Designing an antibody against a RelE/ParE family toxin

A glutamate on a strand near the N terminus marks this site, where the starting antibody meets it with arginines and a histidine. The target is a type II toxin-antitoxin system RelE/ParE family toxin from unclassified Elusimicrobiota, possibly just one domain of it. Every structure and every shift in binding here is computed, with no measurement to confirm it.

Target sequence: MWAIEYVHEAVKQLKSLPASDRRKVITKLEKTAETENPTLFPHVNFLAGKLKGFYRLRVSNIRVIFQMEHGSRTITVFTVLHRKNAYRKK

Starting antibody Fv: VH: EVQLVESGGGVVQPGRSLRLSCAASGFTLSSYRMHWVRQAPGKGPEWVAVIFPNNGYTHSADSVKGRFTISRDNSFNTLYLQMNSLGPEDTAVYYCARLLHRPSGRTPSRYFDFWGQGTLVTVSS VL: QSVLTQPPSVSGAPGQRVTISCTGSSSNIGDRSFVHWYQQLPGRAPKLLIFDNNKRPSGVPDRFSGSKSGTSASLAITGLQTEDEAYYYCQSSTFDASDIVFGGGTKVTVL

Predicted complex (target, then binder):
Amino acid sequence: MWAIEYVHEAVKQLKSLPASDRRKVITKLEKTAETENPTLFPHVNFLAGKLKGFYRLRVSNIRVIFQMEHGSRTITVFTVLHRKNAYRKK
Amino acid sequence: EVQLVESGGGVVQPGRSLRLSCAASGFTLSSYRMHWVRQAPGKGPEWVAVIFPNNGYTHSADSVKGRFTISRDNSFNTLYLQMNSLGPEDTAVYYCARLLHRPSGRTPSRYFDFWGQGTLVTVSS
Amino acid sequence: QSVLTQPPSVSGAPGQRVTISCTGSSSNIGDRSFVHWYQQLPGRAPKLLIFDNNKRPSGVPDRFSGSKSGTSASLAITGLQTEDEAYYYCQSSTFDASDIVFGGGTKVTVL
């Protein structure tokens, strides 16, 4: 089981979500943290380039960017944002 | 033998700037959450800023936000605090401190296991 | 400003027991946070004394003990000694990884 923590910006971003979306994100993160290997959890992908060493969890149209500290078995959430709507004209 | 040695403090007039340094030895700075913590005369410690390991995410207390910037130079294993627009309320001993992050079950644990000796900043006219 | 409340001073004679309270709220002292304690000798930097409510680092005598209940924590010093005269600060951990809060400190005076 992994501990979950949030940096300040991620806390602000969570608070800015509609309550139902916030609940979905928190629930999905808790489920991810209960697994032995969070990197194998559904909709988790690791990132490359400038975000090498980070993972992305997809929750509906919300993206959660996190890092794993294996020594402390902690998931640290850095970003919680809606997918940008620039690619969608609906 | 972890060591943290702060420098760069002094007496400055209001509105001026200072840059504090913290030389670390015995460990790799970029592997730990590093903090600046200040202590005004006769007061308890007040957290000032944090820089996270590896990715360099930073955050500062509301009392110094926009005026103070934490940074590090991994080549010299050195932590910095750039302090701009100093006022009398910024008078304090400034410590750099190493944070240990140890979860216990689902609860994160965050405490400072090493502090430097501090450097005094006095802001007066 | 401090969000954890400590008495400004306590005193005791050598050999006595003193306690220091640290009072917060559910947001900074509760079921999902730990309280840590630091000792600051005159002219020195703070030093970790107790972590995770009640655990002692190597080298800290067992006459120092900590506890947490509800939204409060307590540091006890038994067998008070002259070298225990110092300031003591509590600190809490929360889910906000960037948020570190301290108490205002308690001066322990040995009579």

Numbering runs sequentially along each chain. Antibody residues are called heavy or light, and the rest belong to the target.

The glutamate is target E5, paired with heavy R33 and R110. Heavy CDR-H2 covers target V7, F54 and F78, CDR-H3 reaches toward the N terminus, and light CDR-L3 lies along target Y6 and H8. Each candidate is made from the working design, the best so far, and compared with it.

If we make heavy P108A and light F95E, do we lose affinity? Prediction: yes, it falls. Heavy 108, in CDR-H3, only grazes the target either way. Light E95 keeps the backbone hydrogen bond to target Y6 and packs against it, but light D96 and S98 lose their bonds to the backbone of target H8. The added acid may unsettle CDR-L3, though neither change is isolated.

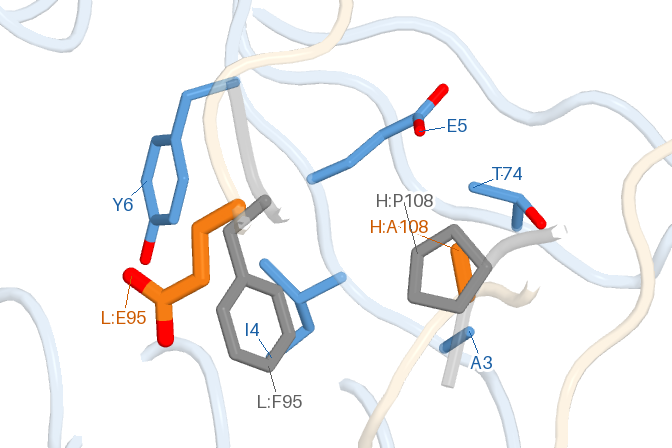
Light F95E and heavy P108A near target A3, E5 and Y6, with old side chains gray, new ones orange and target residues blue. These views use one predicted model apiece and draw its polar contacts as dashes; the text follows the consensus of the predictions, so the two can differ.

Would heavy N55L/Y57Q make binding worse or better? Prediction: worse. In CDR-H2, heavy 55 moves from target F54 and F78 to G53 and F54, while heavy 57 trades target V7 for F54 and keeps F78. Glutamine may cover this hydrophobic patch less well than a ring, but the leucine could share the blame.

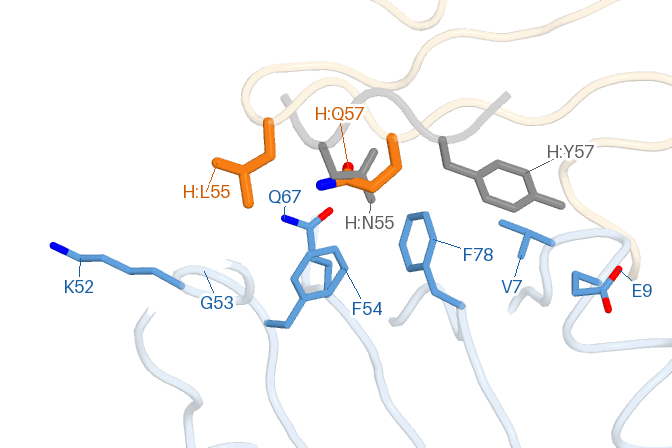
Heavy N55L/Y57Q with target V7, F54 and F78.

How does light F95I/A97P stack up against the working design? Prediction: far behind it. Both positions originally hydrogen bond to target Y6, backbone to backbone. Those bonds vanish, leaving light I95 against target Y6 and light P97 against target E5 and V7. Proline has no amide hydrogen to donate, a plausible reason the pairing fails.

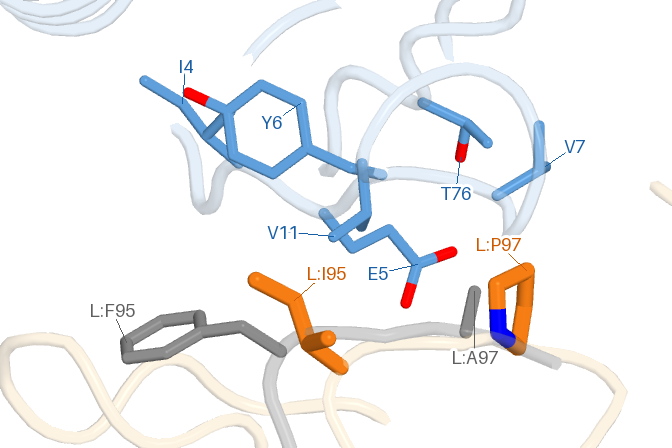
Light F95I/A97P with target E5, Y6 and V7.

Does heavy R106A/P108S make the association less stable? Prediction: yes, much less. Heavy R106, in CDR-H3, rests on target M1 and forms a salt bridge with target E34. Alanine has neither the reach nor the charge, and just brushes target A3 and I4. Heavy 108 stays marginal, so the lost arginine is the likelier cause.

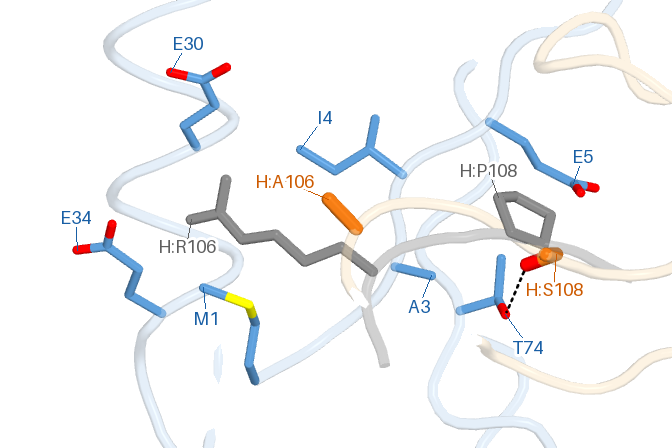
Heavy R106A/P108S with target M1, A3, E5 and E34.

Up, down or flat: what does heavy P108S alone do to binding? Prediction: flat. The serine hydrogen bonds to target E5, which proline only skims, and heavy R106 gains a backbone bond to target I4. The working design stays, but this near-neutral result points to heavy R106A as the source of the previous drop.

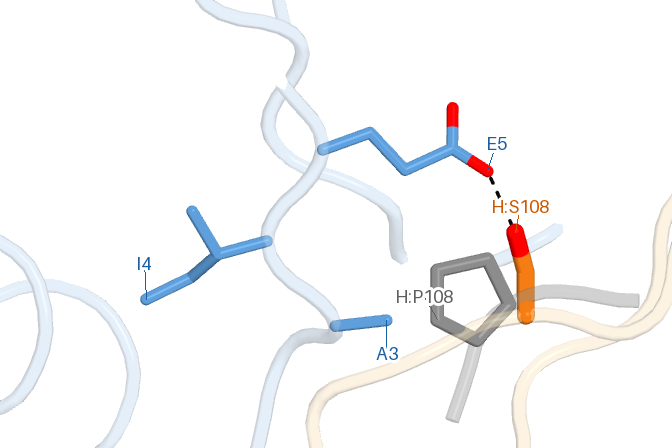
Heavy P108S with target A3, I4 and E5.

Do heavy H101K and light S98L cost us affinity? Prediction: yes. Lysine turns the CDR-H3 histidine's hydrogen bonds with target E5 and E69 into salt bridges. Light L98 leans on target H8 but loses the serine's bond to its backbone, and heavy F52 and H59 slip off target V7 and H8. The new charge pairs apparently fail to offset the costs.

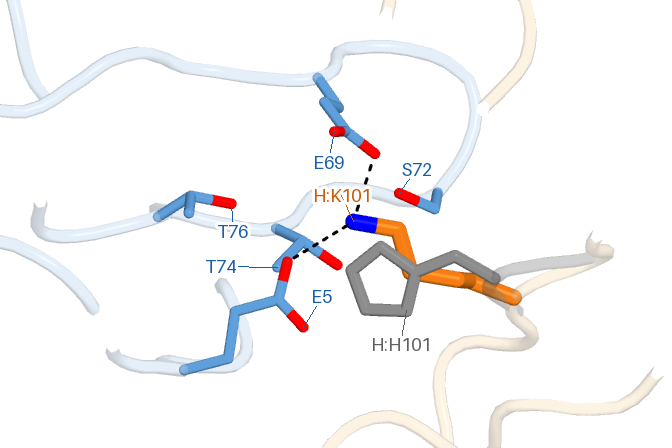
Heavy H101K with target E5, E69, S72 and T74.

Would heavy H101L with light D96Q bind worse or better? Prediction: better. Leucine gives up the bonds to target E5 and E69 and sits against target S72 and T74, while heavy R33 gains a hydrogen bond to target T76. Light Q96 still bonds to target H8 and touches V11, but loses the bond to H8's backbone. With arginines already serving the acids, a nonpolar filler may suit heavy 101, though the gain could come from either change. Both enter the working design.

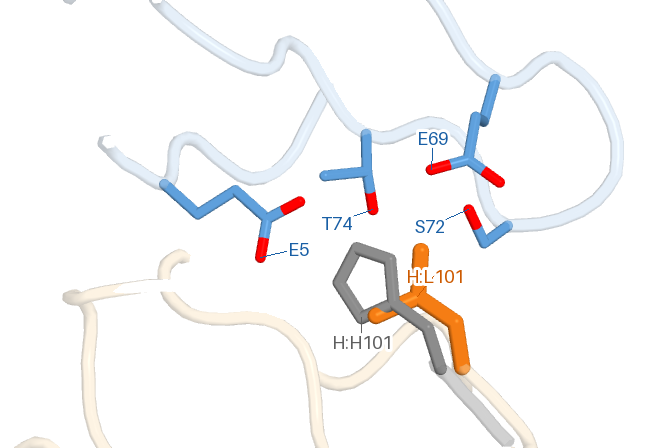
Heavy H101L with target E5, E69, S72 and T74.

Where does heavy N54R/P103F stand against the working design? Prediction: far behind. Beforehand, heavy N54 in CDR-H2 has no steady contact and heavy P103 in CDR-H3 rests on target S72. With these larger side chains the complex cannot be placed reliably, so contacts offer no explanation.

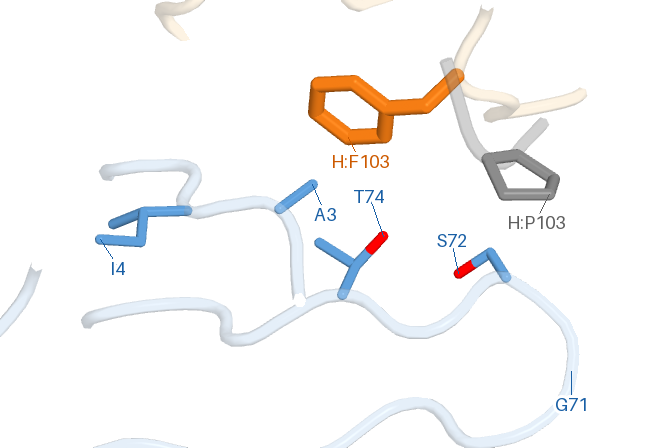
Heavy P103F with target A3, S72 and T74.

Does heavy Y57A/P108A destabilize the complex? Prediction: yes, greatly. The changes strip a ring from target V7 and F78 and a proline that now sits against target A3, E5 and T74. No trustworthy binding geometry emerges. Lost packing is a reasonable guess, without saying which loss matters more.

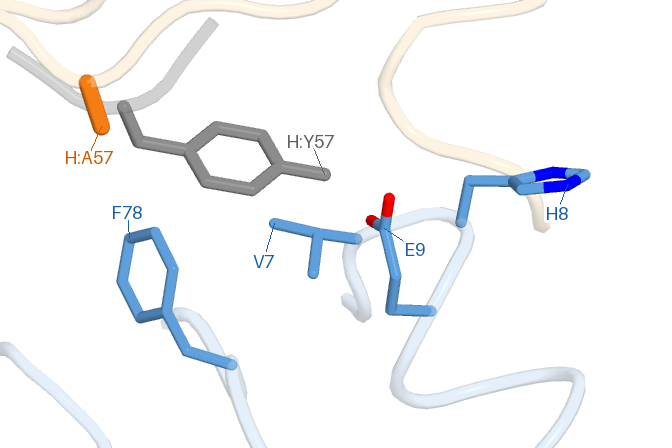
Heavy Y57A, laid onto the earlier design's pose, with target V7, E9 and F78.

Does heavy S104G send binding up, down or leave it flat? Prediction: up. Neither serine nor glycine makes steady target contact, and the only addition is light A97 settling against target E5. Contacts explain little here, but glycine may let CDR-H3 turn more comfortably. The change joins the working design.

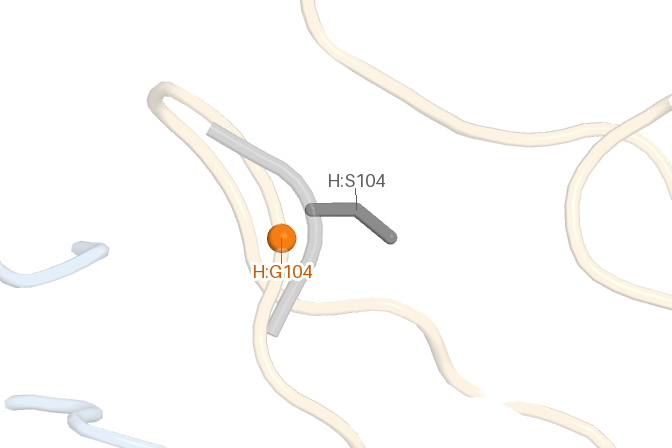
Heavy S104G, with no target residue close enough to be drawn.

If we make heavy L101A/R110L, do we lose affinity? Prediction: yes, a great deal. Alanine withdraws from the leucine's seat on target S72 and T74. At heavy 110, also in CDR-H3, leucine cannot replace the salt bridge to target E5. Heavy R33 loses its bond to target T76 too. Both the gap and the missing charge probably hurt.

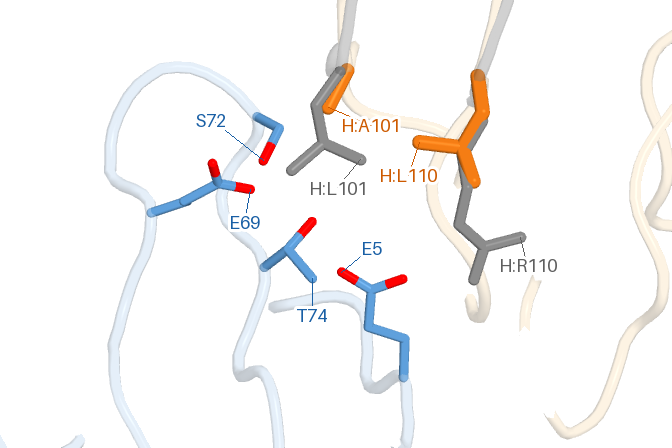
Heavy L101A/R110L with target E5, E69, S72 and T74.

Would heavy N54R alone make binding worse or better? Prediction: neither. Arginine reaches from a previously idle position to form a salt bridge with target E69, while light F95 loses its packing against target Y6. An extra charge partner may be worth little to an acid already paired with heavy R33. The change is not kept.

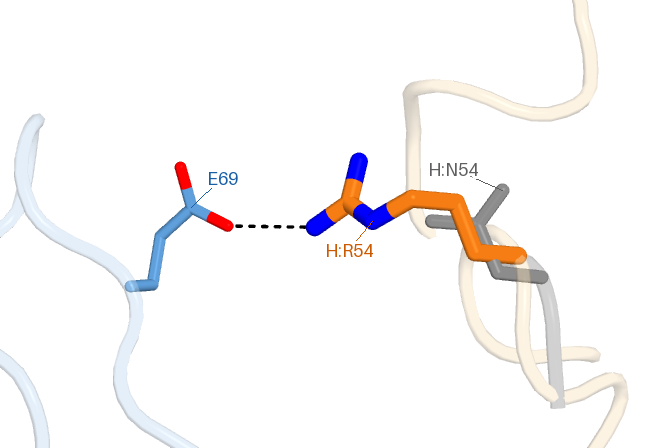
Heavy N54R with target E69.

How does heavy Y57T with light F95Y compare? Prediction: far behind the working design. By now heavy Y57 covers target V7 and F78 and hydrogen bonds to E9, while light F95 lies against target Y6 and V11. Threonine is much shorter, and tyrosine adds a hydroxyl to a packed ring. Either could be costly, but the modelled arrangement is too uncertain to tell.

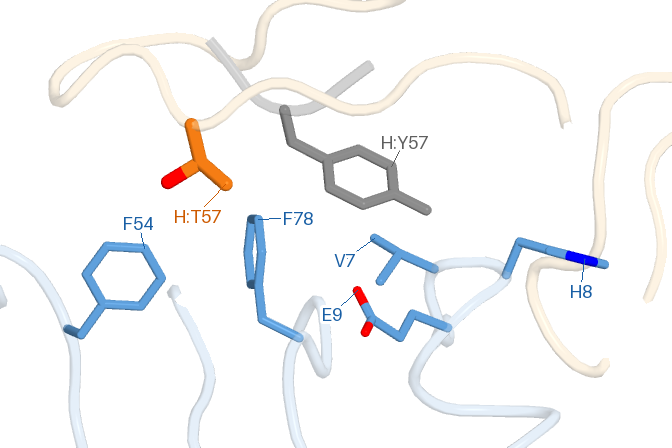
Heavy Y57T with target V7, E9 and F78.

Does heavy N55S/P103F make the association less stable? Prediction: no, it becomes more stable. Serine stays against target F54 and F78 but drops the asparagine's hydrogen bond to Q67. Phenylalanine leaves the proline's spot on target S72 and spreads over M1, W2, A3 and R73. Heavy H59 and light S98 gain hydrogen bonds to target H8, and light R32 pairs with target E30.

The ring's broader coverage is an appealing explanation, but it is not isolated. Heavy P103F fared badly earlier, alongside heavy N54R and before heavy S104G, so context seems to matter. Both changes enter the working design.

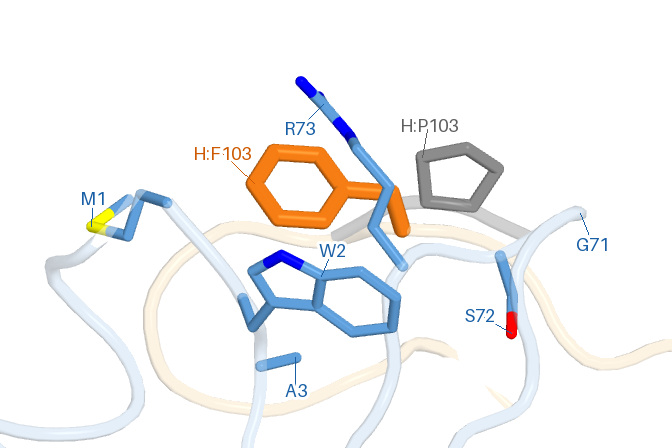
Heavy P103F with target M1, W2, A3 and R73.

Up, down or flat: how does heavy H59Q affect binding? Prediction: sharply down. Glutamine still touches target H8 but loses the histidine's hydrogen bond. Along CDR-H2, heavy Y57 lets go of target E9 and heavy S55 leaves target F78. Light Q96 bonds to target H8 instead, evidently a poor substitute. The histidine ring may help seat the whole loop.

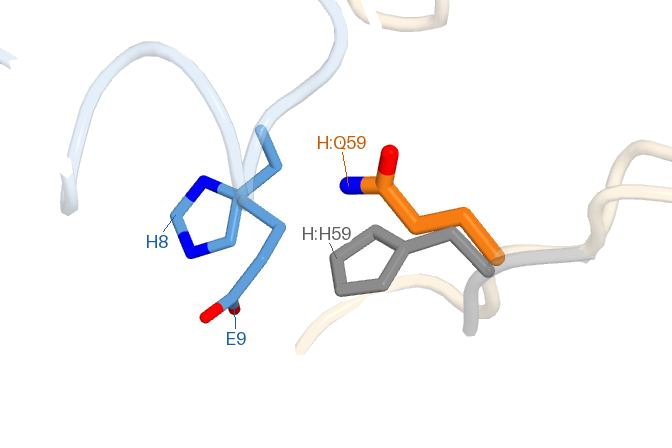
Heavy H59Q with target H8 and E9.

Do we lose affinity with heavy Y57D and light D99G? Prediction: yes, heavily. The antibody docks differently, with heavy 57 leaving target V7, E9 and F78 to hover near A3 and S72. Glycine at light 99 removes a hydrogen bond to target H8. Aspartate seems ill suited to a hydrophobic patch beside a glutamate, though either change could drive the move.

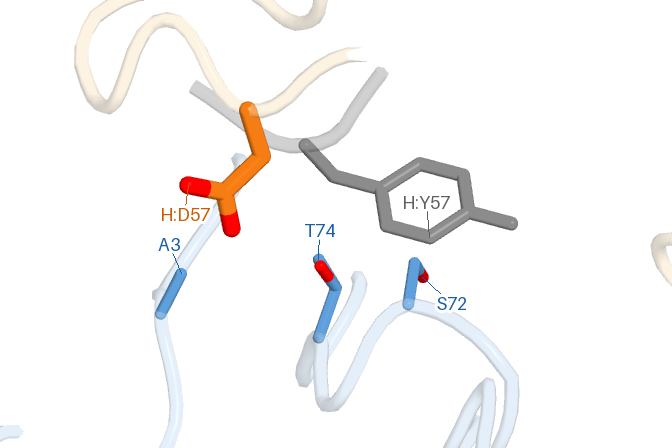
Heavy Y57D with target A3, S72 and T74, the old binder laid onto the new pose.

Would heavy F52M/S55K bind worse or better? Prediction: much worse. Methionine keeps the phenylalanine's contacts with target V7 and F78, but lysine holds only target F54, losing F78. The antibody shifts, and heavy Y57 and H59 lose their bonds to target E9 and H8. A flexible chain replacing a ring, or a long charged one replacing serine, may unseat CDR-H2.

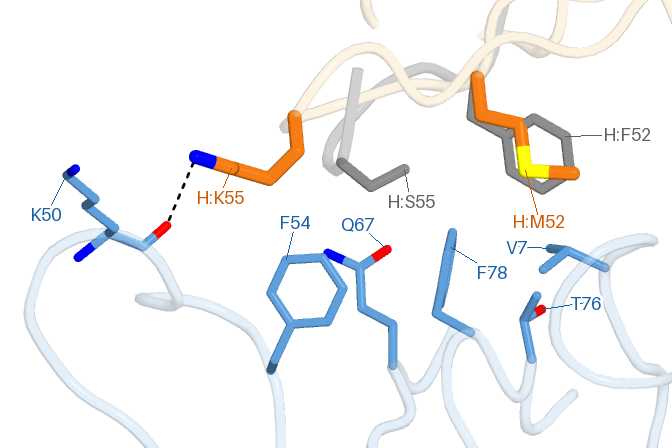
Heavy F52M/S55K with target V7, F54 and F78.

How does heavy G105F stack up? Prediction: roughly level. Glycine only grazes the target's N terminus. The new ring lands on target M1, but heavy F103 loses M1, W2 and A3. The rings appear to compete for this surface, and the change is not kept.

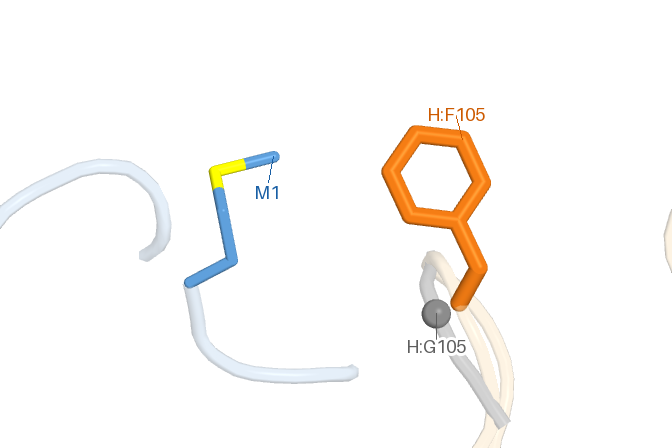
Heavy G105F with target M1.

The best design overall carries heavy N55S/H101L/P103F/S104G and light D96Q. It is predicted to bind far better than the start, with a confidently modelled interface.

Final antibody Fv: VH: EVQLVESGGGVVQPGRSLRLSCAASGFTLSSYRMHWVRQAPGKGPEWVAVIFPNSGYTHSADSVKGRFTISRDNSFNTLYLQMNSLGPEDTAVYYCARLLLRFGGRTPSRYFDFWGQGTLVTVSS VL: QSVLTQPPSVSGAPGQRVTISCTGSSSNIGDRSFVHWYQQLPGRAPKLLIFDNNKRPSGVPDRFSGSKSGTSASLAITGLQTEDEAYYYCQSSTFQASDIVFGGGTKVTVL

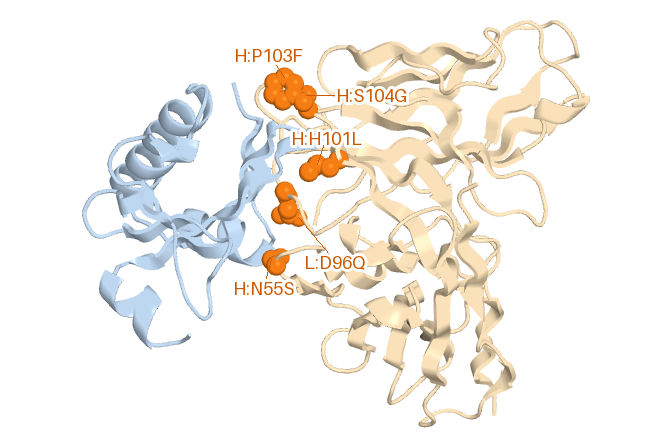
The whole final complex, with the target pale blue, the binder pale orange and side chains that differ from the start as orange spheres.

For this target, the predictions favor arginines at heavy 33 and 110 facing target E5, with heavy R33 also serving E69 and a leucine at heavy 101 against S72 and T74. They favor rings at heavy 52 and 57 over target V7 and F78, and a small serine at heavy 55. Every candidate replacing heavy Y57 falls behind, though always with a second change. The clearest single preference is histidine at heavy 59, bonded to target H8.

In CDR-H3, the predictions favor glycine at heavy 104 and, alongside it and heavy S55, phenylalanine at heavy 103 over the target's N terminus. Heavy R106 looks worth keeping, although only its backbone bond to target I4 stands out in the final model. Light F95 and A97 should keep their backbone pairing with target Y6, with polar light S98 and D99 beside target H8.

The predictions argue against proline in that backbone pairing, charged side chains on the hydrophobic patch, and trimming the residues around target E5. Another salt bridge to target E69 or another ring at the N terminus brings no predicted gain.